# Nanobody design against a HicB family protein

The target is a HicB family protein from Sutterellaceae.

Target sequence: MTEIYQYPVKATPNGEGGFIGSFRDVPEALTEAESIEELKEMALDALVTSIDFYEEDGREFPAPSAPQPGELMIELPPEAVRRIKALEAR

Starting nanobody, numbered sequentially along the chain: QVQLQESGGGLVQAGGSLRLSCAASGNISSDDVMGWYRQAPGKEREFVAAIIGEVVTNYADSVKGRFTISRDNAKNTVYLQMNSLKPEDTAVYYCASIRPAYWGQGTQVTVSS

Here is the predicted structure of the unmutated complex.
Amino acid sequence: MTEIYQYPVKATPNGEGGFIGSFRDVPEALTEAESIEELKEMALDALVTSIDFYEEDGREFPAPSAPQPGELMIELPPEAVRRIKALEAR
Amino acid sequence: QVQLQESGGGLVQAGGSLRLSCAASGNISSDDVMGWYRQAPGKEREFVAAIIGEVVTNYADSVKGRFTISRDNAKNTVYLQMNSLKPEDTAVYYCASIRPAYWGQGTQVTVSS
Repeated sequence: MTEIYQYPVKATPNGEGGFIGSFRDVPEALTEAESIEELKEMALDALVTSIDFYEEDGREFPAPSAPQPGELMIELPPEAVRRIKALEAR
Repeated sequence: QVQLQESGGGLVQAGGSLRLSCAASGNISSDDVMGWYRQAPGKEREFVAAIIGEVVTNYADSVKGRFTISRDNAKNTVYLQMNSLKPEDTAVYYCASIRPAYWGQGTQVTVSS
């Protein structure tokens, strides 16, 4: 059984040597970072934090899209996946 | 606890402009994501725009180029400037904080043709 728990994040230069991270599937998960390596960490945190918002709102968490050129994949940890599945079962 | 109060809604002709405001009370950091959502009758609430800090923004494709989200951290207030309004923009508009998750009561925007 294959479950879709990787979300594409777009890294956009912020004009100061760093990057803005944004998710097409979860527009609330915005973040900034000083490098691509940091962006992966900050983007994961923003994505996981957004689950709280959907839980409070009572909405299903958005499904991930396939990546577009230049996007990075962010994989959710198992605990976050369990939270998303709980929202779907509501 | 945080309270969010929207204002600025109303009736406007297609092609017109409207500016929504969202005053926040309580402990909302300038580093938290704030956003605007909308809900038309019989439809799910949909994302409109989000902002972190005062500069980093994201928009739904349907409003990109027409709407601008902004934030005045000194006033703890978020704005939505809506230009080139269309009848399909008719909805109740909600301000939201994302973390912590709070919703305003909503303000009606009606765009007549």

All structures and outcomes here are computed predictions, and none has been tested by experiment.

## CDR3 and its neighboring loops

What do V33I in CDR1, A50K in CDR2 and A101I in CDR3 do to the starting nanobody, our first template?

Result: A large predicted loss, so the template stays. Binder V33 and A50 originally graze target L30, while A101 rests against target F53 and E56. The mutant cannot be placed reliably, and no single mutation can be blamed.

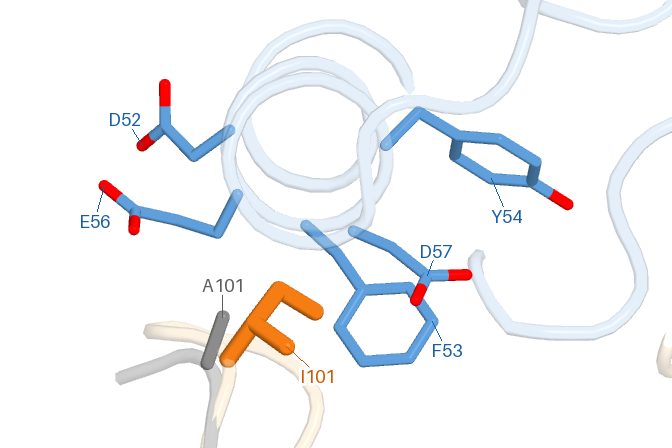
A101I overlaid on the template's pose near target D52, F53 and E56, with the old side chain gray, the new one orange and target residues blue. Here and below, any dashes link polar atoms that lie close in one sampled model; only those that persist from model to model count as bonds in the text.

What happens with R99D alone, in CDR3?

Result: It is predicted to bind worse and is dropped. Binder R99 packs against target T49 and hydrogen-bonds to it, whereas the mutant has no dependable pose. Aspartate may be too short, or repelled by nearby target D45.

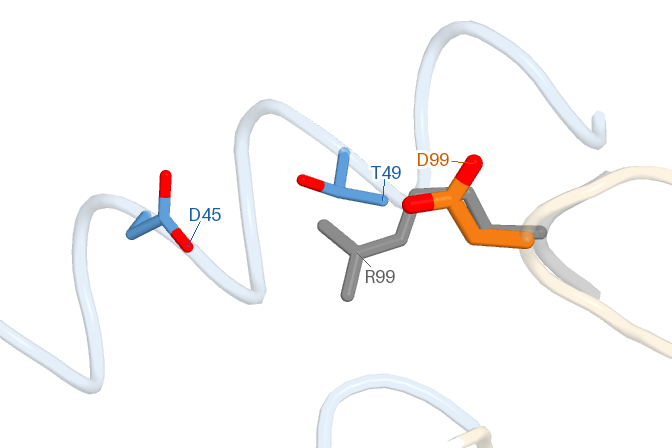
R99D beside target D45 and T49.

How does S97D, also in CDR3, fare?

Result: It is predicted to be harmless but brings no gain, and is not kept. Serine and aspartate both only brush target F53, which may explain the tolerance. Elsewhere, binder R99 reaches target A46, and binder Y37 stops packing against target E28.

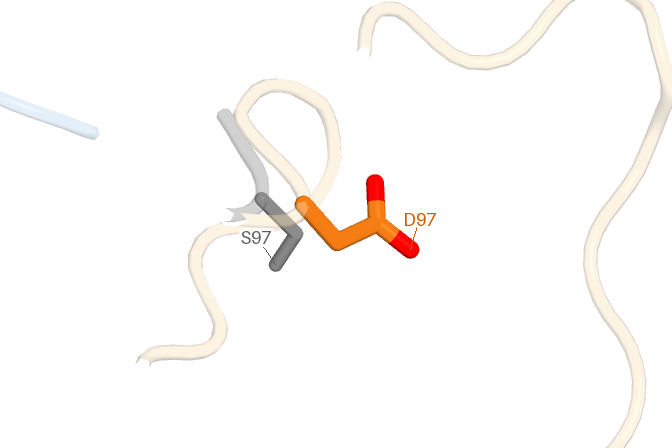
S97D, with no target residue close enough to draw.

What if V33I is paired with A96P, at the base of CDR3?

Result: The pair is computed to be unfavorable and is discarded. In the template, binder V33 skims target E28 and L30, and A96 sits against target F53. The new pose is uncertain. Proline could distort the loop's base, but its effect is not isolated.

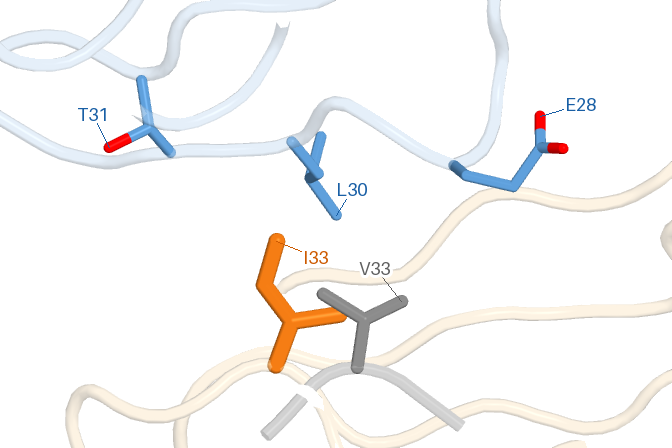
V33I near target E28, L30 and T31.

## The CDR2 and CDR3 contact surfaces

What comes of V56L in CDR2 with I98L in CDR3?

Result: The design is predicted to bind more weakly, and the template stands. Binder V56 lies against target I20, L30 and E32, and I98 against target E28 and F53. No clear pose emerges. Both mutations preserve hydrophobicity, so side-chain shape may matter at one or both sites.

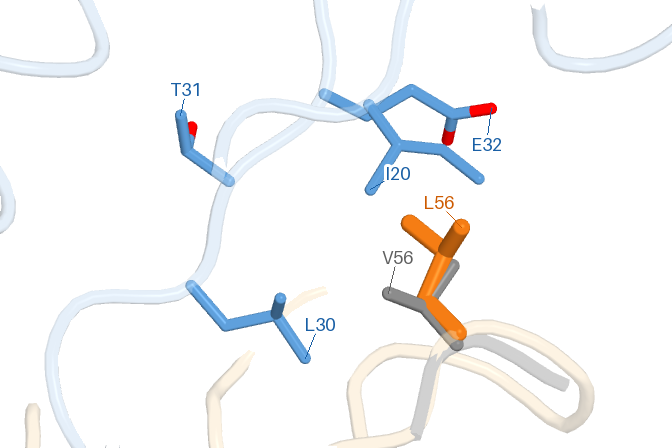
V56L among target I20, L30, T31 and E32.

How do I51Y and V56A in CDR2 combine with I98D?

Result: They give a large predicted loss and are rejected. Binder I51 hardly meets target L30, and the mutant's contacts cannot be trusted. Plausibly, alanine covers less of target I20, while aspartate brings a negative charge toward target E28.

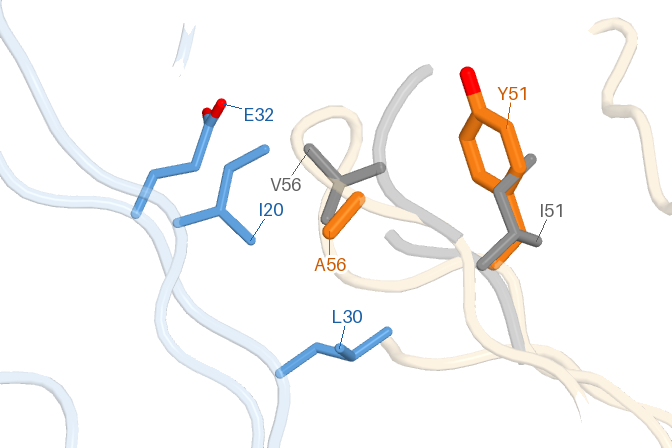
V56A and I51Y overlaid on the template's pose near target I20, L30 and E32.

What about R99K with P100T, adjacent in CDR3?

Result: This design is predicted to bind far better and becomes the template. Binder K99 still packs against target T49, though without arginine's hydrogen bond. Neither proline nor threonine at binder position 100 holds a lasting contact. Binder F47 gains target E28, while A101 loses target F53. These shifts do not explain so large a gain; replacing proline may let the loop settle differently.

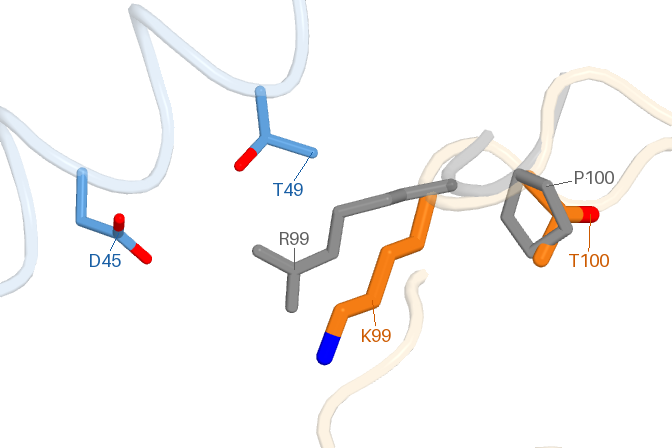
R99K and P100T near target D45 and T49.

On this template, what do A50I and I51F in CDR2 do alongside the reversion K99R?

Result: Binding is predicted to be much weaker, and none is kept. Binder A50 and I51 only skirt target L30, K99 rests on target T49, and the mutant finds no reliable placement. With CDR2 also gaining bulk, this does not establish that lysine beats arginine.

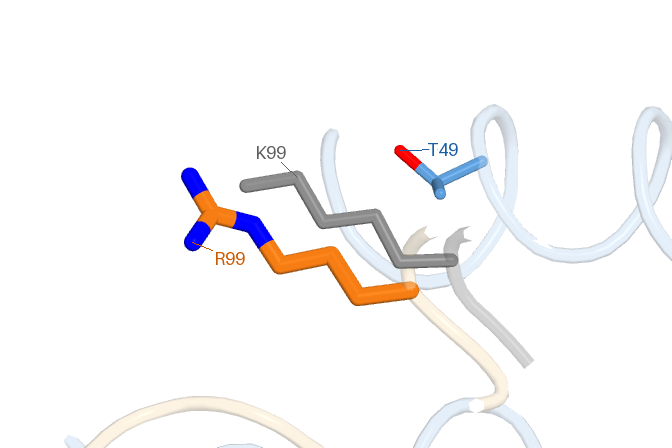
K99R beside target T49.

What if two binder alanines become valines, with A50V and A96V?

Result: A predicted loss, leaving the template unchanged. Binder V50 now presses against target E28 and L30, and V96 keeps alanine's contact with target F53. Binder Y37 gains a hydrogen bond to target R59 but stops packing against target E28. The added bulk may disturb an existing fit.

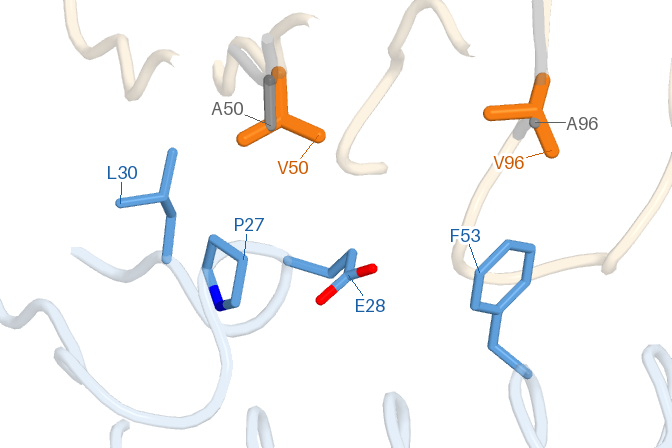
A50V and A96V with target P27, E28, L30 and F53.

## Around target I20, P27 and L30

How does CDR2 respond to I52F, V56F and N58G together?

Result: The set is computed to be strongly unfavorable and is dropped. Binder F52 extends from target L30 to T31 and E32, and binder V33 gains target L30. F56 keeps target I20 but loses E32. Glycine gives up binder N58's hydrogen bond to the backbone of target P27 and its packing on P27 and L30, a plausible cost.

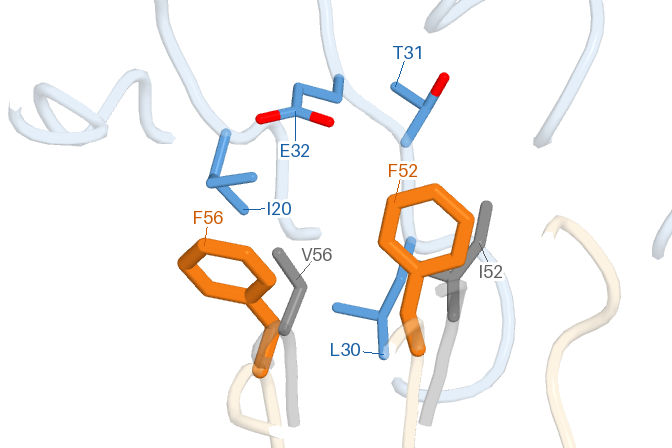
V56F and I52F against target I20, L30, T31 and E32.

What is the effect of A50R, N58S and I98L?

Result: The design is predicted to bind far worse and is set aside. Its pose is unresolved. Arginine may crowd the space beside target P27 and L30, serine may fall short of the backbone that binder N58 reaches, and leucine reshapes the side chain facing target F53.

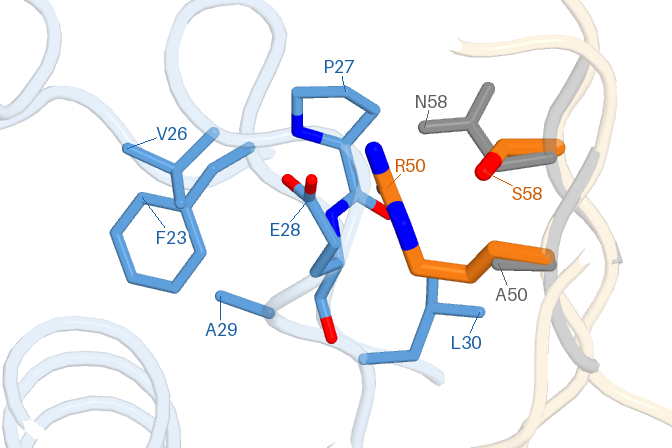
A50R and N58S overlaid on the template's pose near target P27, E28 and L30.

What do V56M and A101Y do together?

Result: They bring a large predicted loss, and the template remains. Binder M56 keeps target I20 and trades E32 for N14. Y101 hydrogen-bonds to target D52 and packs against D52, F53 and E56, where alanine meets only E56. The contacts do not explain the loss, and show that a broader interface need not be favored.

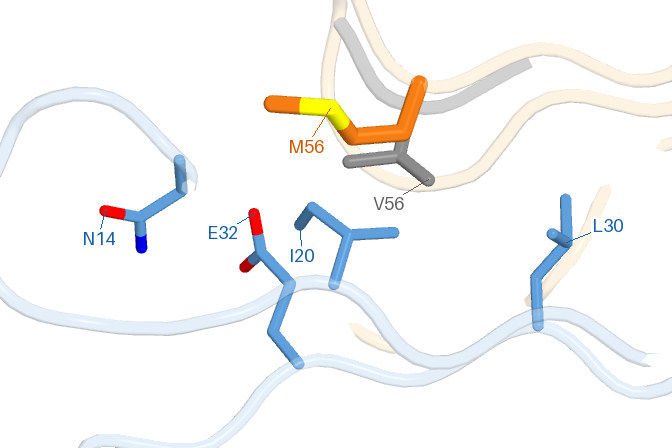
V56M near target N14, I20, L30 and E32.

How does V56L fare with K99L?

Result: The pair is predicted to be very harmful and is not adopted. Binder V56 packs on target I20 and E32, and K99 on target T49; the mutant has no trustworthy pose. Leucine changes the branching at 56 and removes the positive charge at 99, and either could matter.

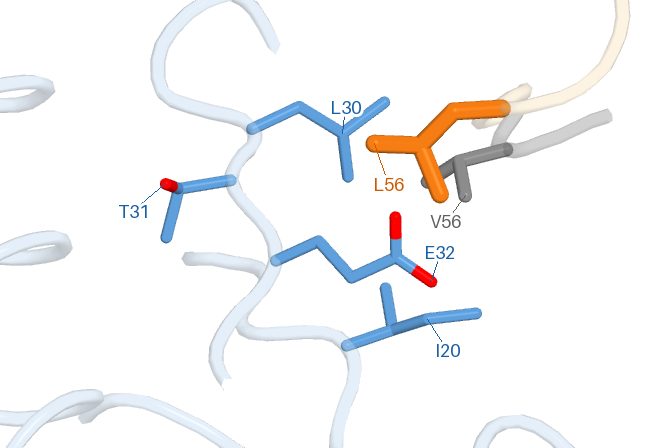
V56L beside target I20, L30 and E32.

What follows from I51V, N58H and A96L?

Result: Much weaker binding is predicted, so all are discarded. The complex is too uncertain to read. Valine trims a binder residue only marginally touching target L30, histidine may miss the backbone hydrogen bond to target P27, and leucine may crowd target F53.

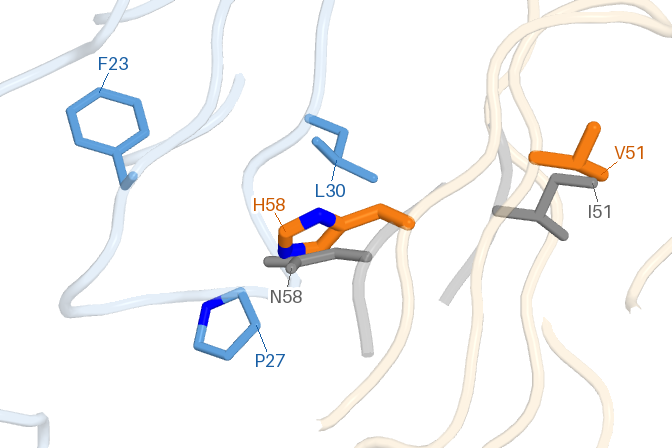
N58H and I51V near target F23, P27 and L30.

What does N58W do on its own?

Result: It causes a large predicted loss and is rejected. No convincing pose remains, and this time one mutation is responsible. Asparagine's small amide probably suits the backbone of target P27 in a way that a bulky indole cannot copy.

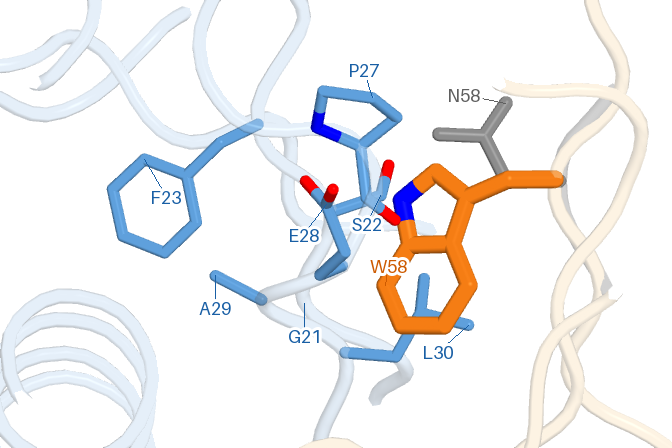
N58W overlaid on the template's pose near target F23, P27, E28 and L30.

## Along the target helix and the L30 patch

What happens when CDR3 takes I98L and K99W?

Result: The design is predicted to bind far more weakly, and the template holds. Binder I98 bridges target E28 and F53, and K99 meets target T49, but the mutant's placement is doubtful. Every design containing I98L shows a predicted loss, though it never appears alone.

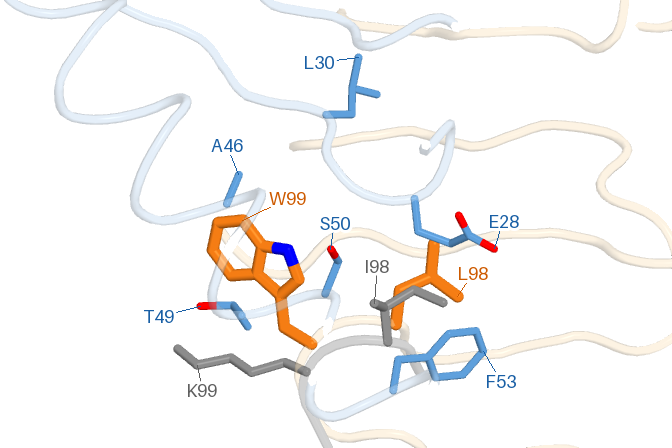
I98L and K99W near target E28, A46, T49 and F53.

How does I52L, in CDR2, fare alone?

Result: It is predicted to be helpful and joins the template. Leucine keeps isoleucine's contact with target L30 and adds T31, perhaps because it branches farther from the backbone. The gain comes even though binder V56 loses target E32 and binder R45 approaches the like-charged target R59.

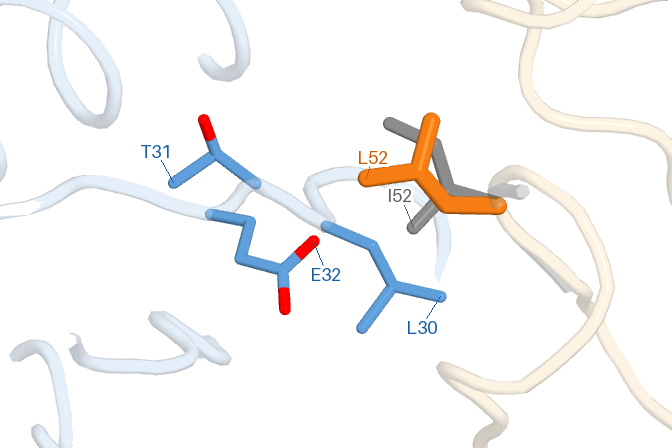
I52L against target L30, T31 and E32.

What about A50W on the updated template?

Result: It is computed to be highly unfavorable and is dropped. Binder A50 only grazes target P27 and L30, and with tryptophan no dependable pose is found. Given the predicted losses in designs with lysine, isoleucine, valine or arginine here, the gap probably has little spare room.

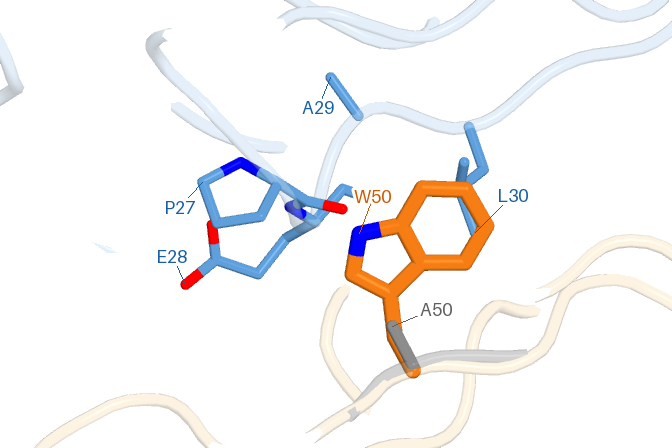
A50W overlaid on the template's pose near target P27, E28 and L30.

What do V56I, T100G and A101I do together?

Result: The design is predicted to bind better and becomes the template. Binder I56 holds target I20 and L30 and regains E32. I101 adds target D52 to alanine's contacts with F53 and E56, while G100, like threonine, makes no lasting contact. Binder K99 regains target T49, and binder R45 no longer lies close to target R59. Fuller packing may explain the gain, but no mutation is isolated, and A101I also appears in the first design's predicted loss.

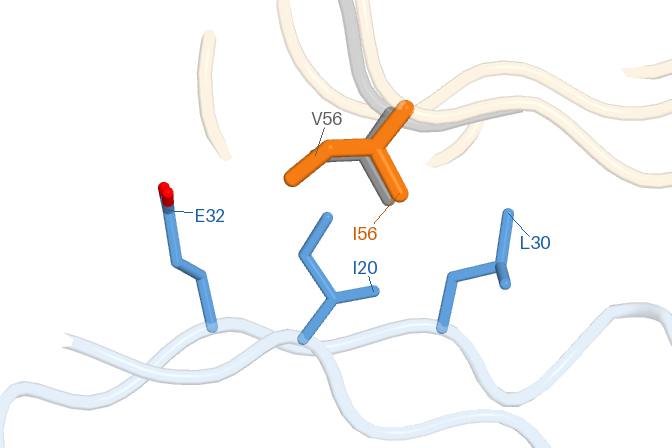
V56I against target I20, L30 and E32.

## The whole interface

The best design carries I52L, V56I, R99K, P100G and A101I. It is predicted to bind far better than the start, with a confidently modelled interface.

Final sequence: QVQLQESGGGLVQAGGSLRLSCAASGNISSDDVMGWYRQAPGKEREFVAAILGEVITNYADSVKGRFTISRDNAKNTVYLQMNSLKPEDTAVYYCASIKGIYWGQGTQVTVSS

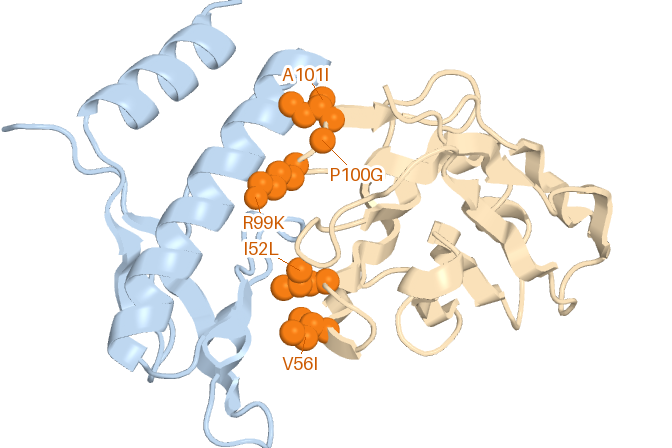
The final complex, with the target pale blue, the binder pale orange and side chains that differ from the start as orange spheres.

Around target I20 and L30, the predictions favor medium-sized aliphatic side chains: leucine at binder position 52 and, less certainly, isoleucine at 56. They favor keeping binder A50 small and preserving N58 for its hydrogen bond to the backbone of target P27.

Along the target helix, they favor surrounding F53 with binder A96, I98, I101 and W103, placing binder K99 against target T49, and having threonine or glycine at binder position 100. The support for positions 99 to 101 comes largely from combined mutations.

The unmutated framework also carries the modelled interface: binder Y37 hydrogen-bonds to target E28, binder F47 packs on target P27 and E28, and binder R45 forms a salt bridge with target D57.

The predictions argue most directly against tryptophan at binder positions 50 and 58 and aspartate at 99. More tentatively, they disfavor replacing binder I51 or I98, enlarging A96, or putting leucine at 56.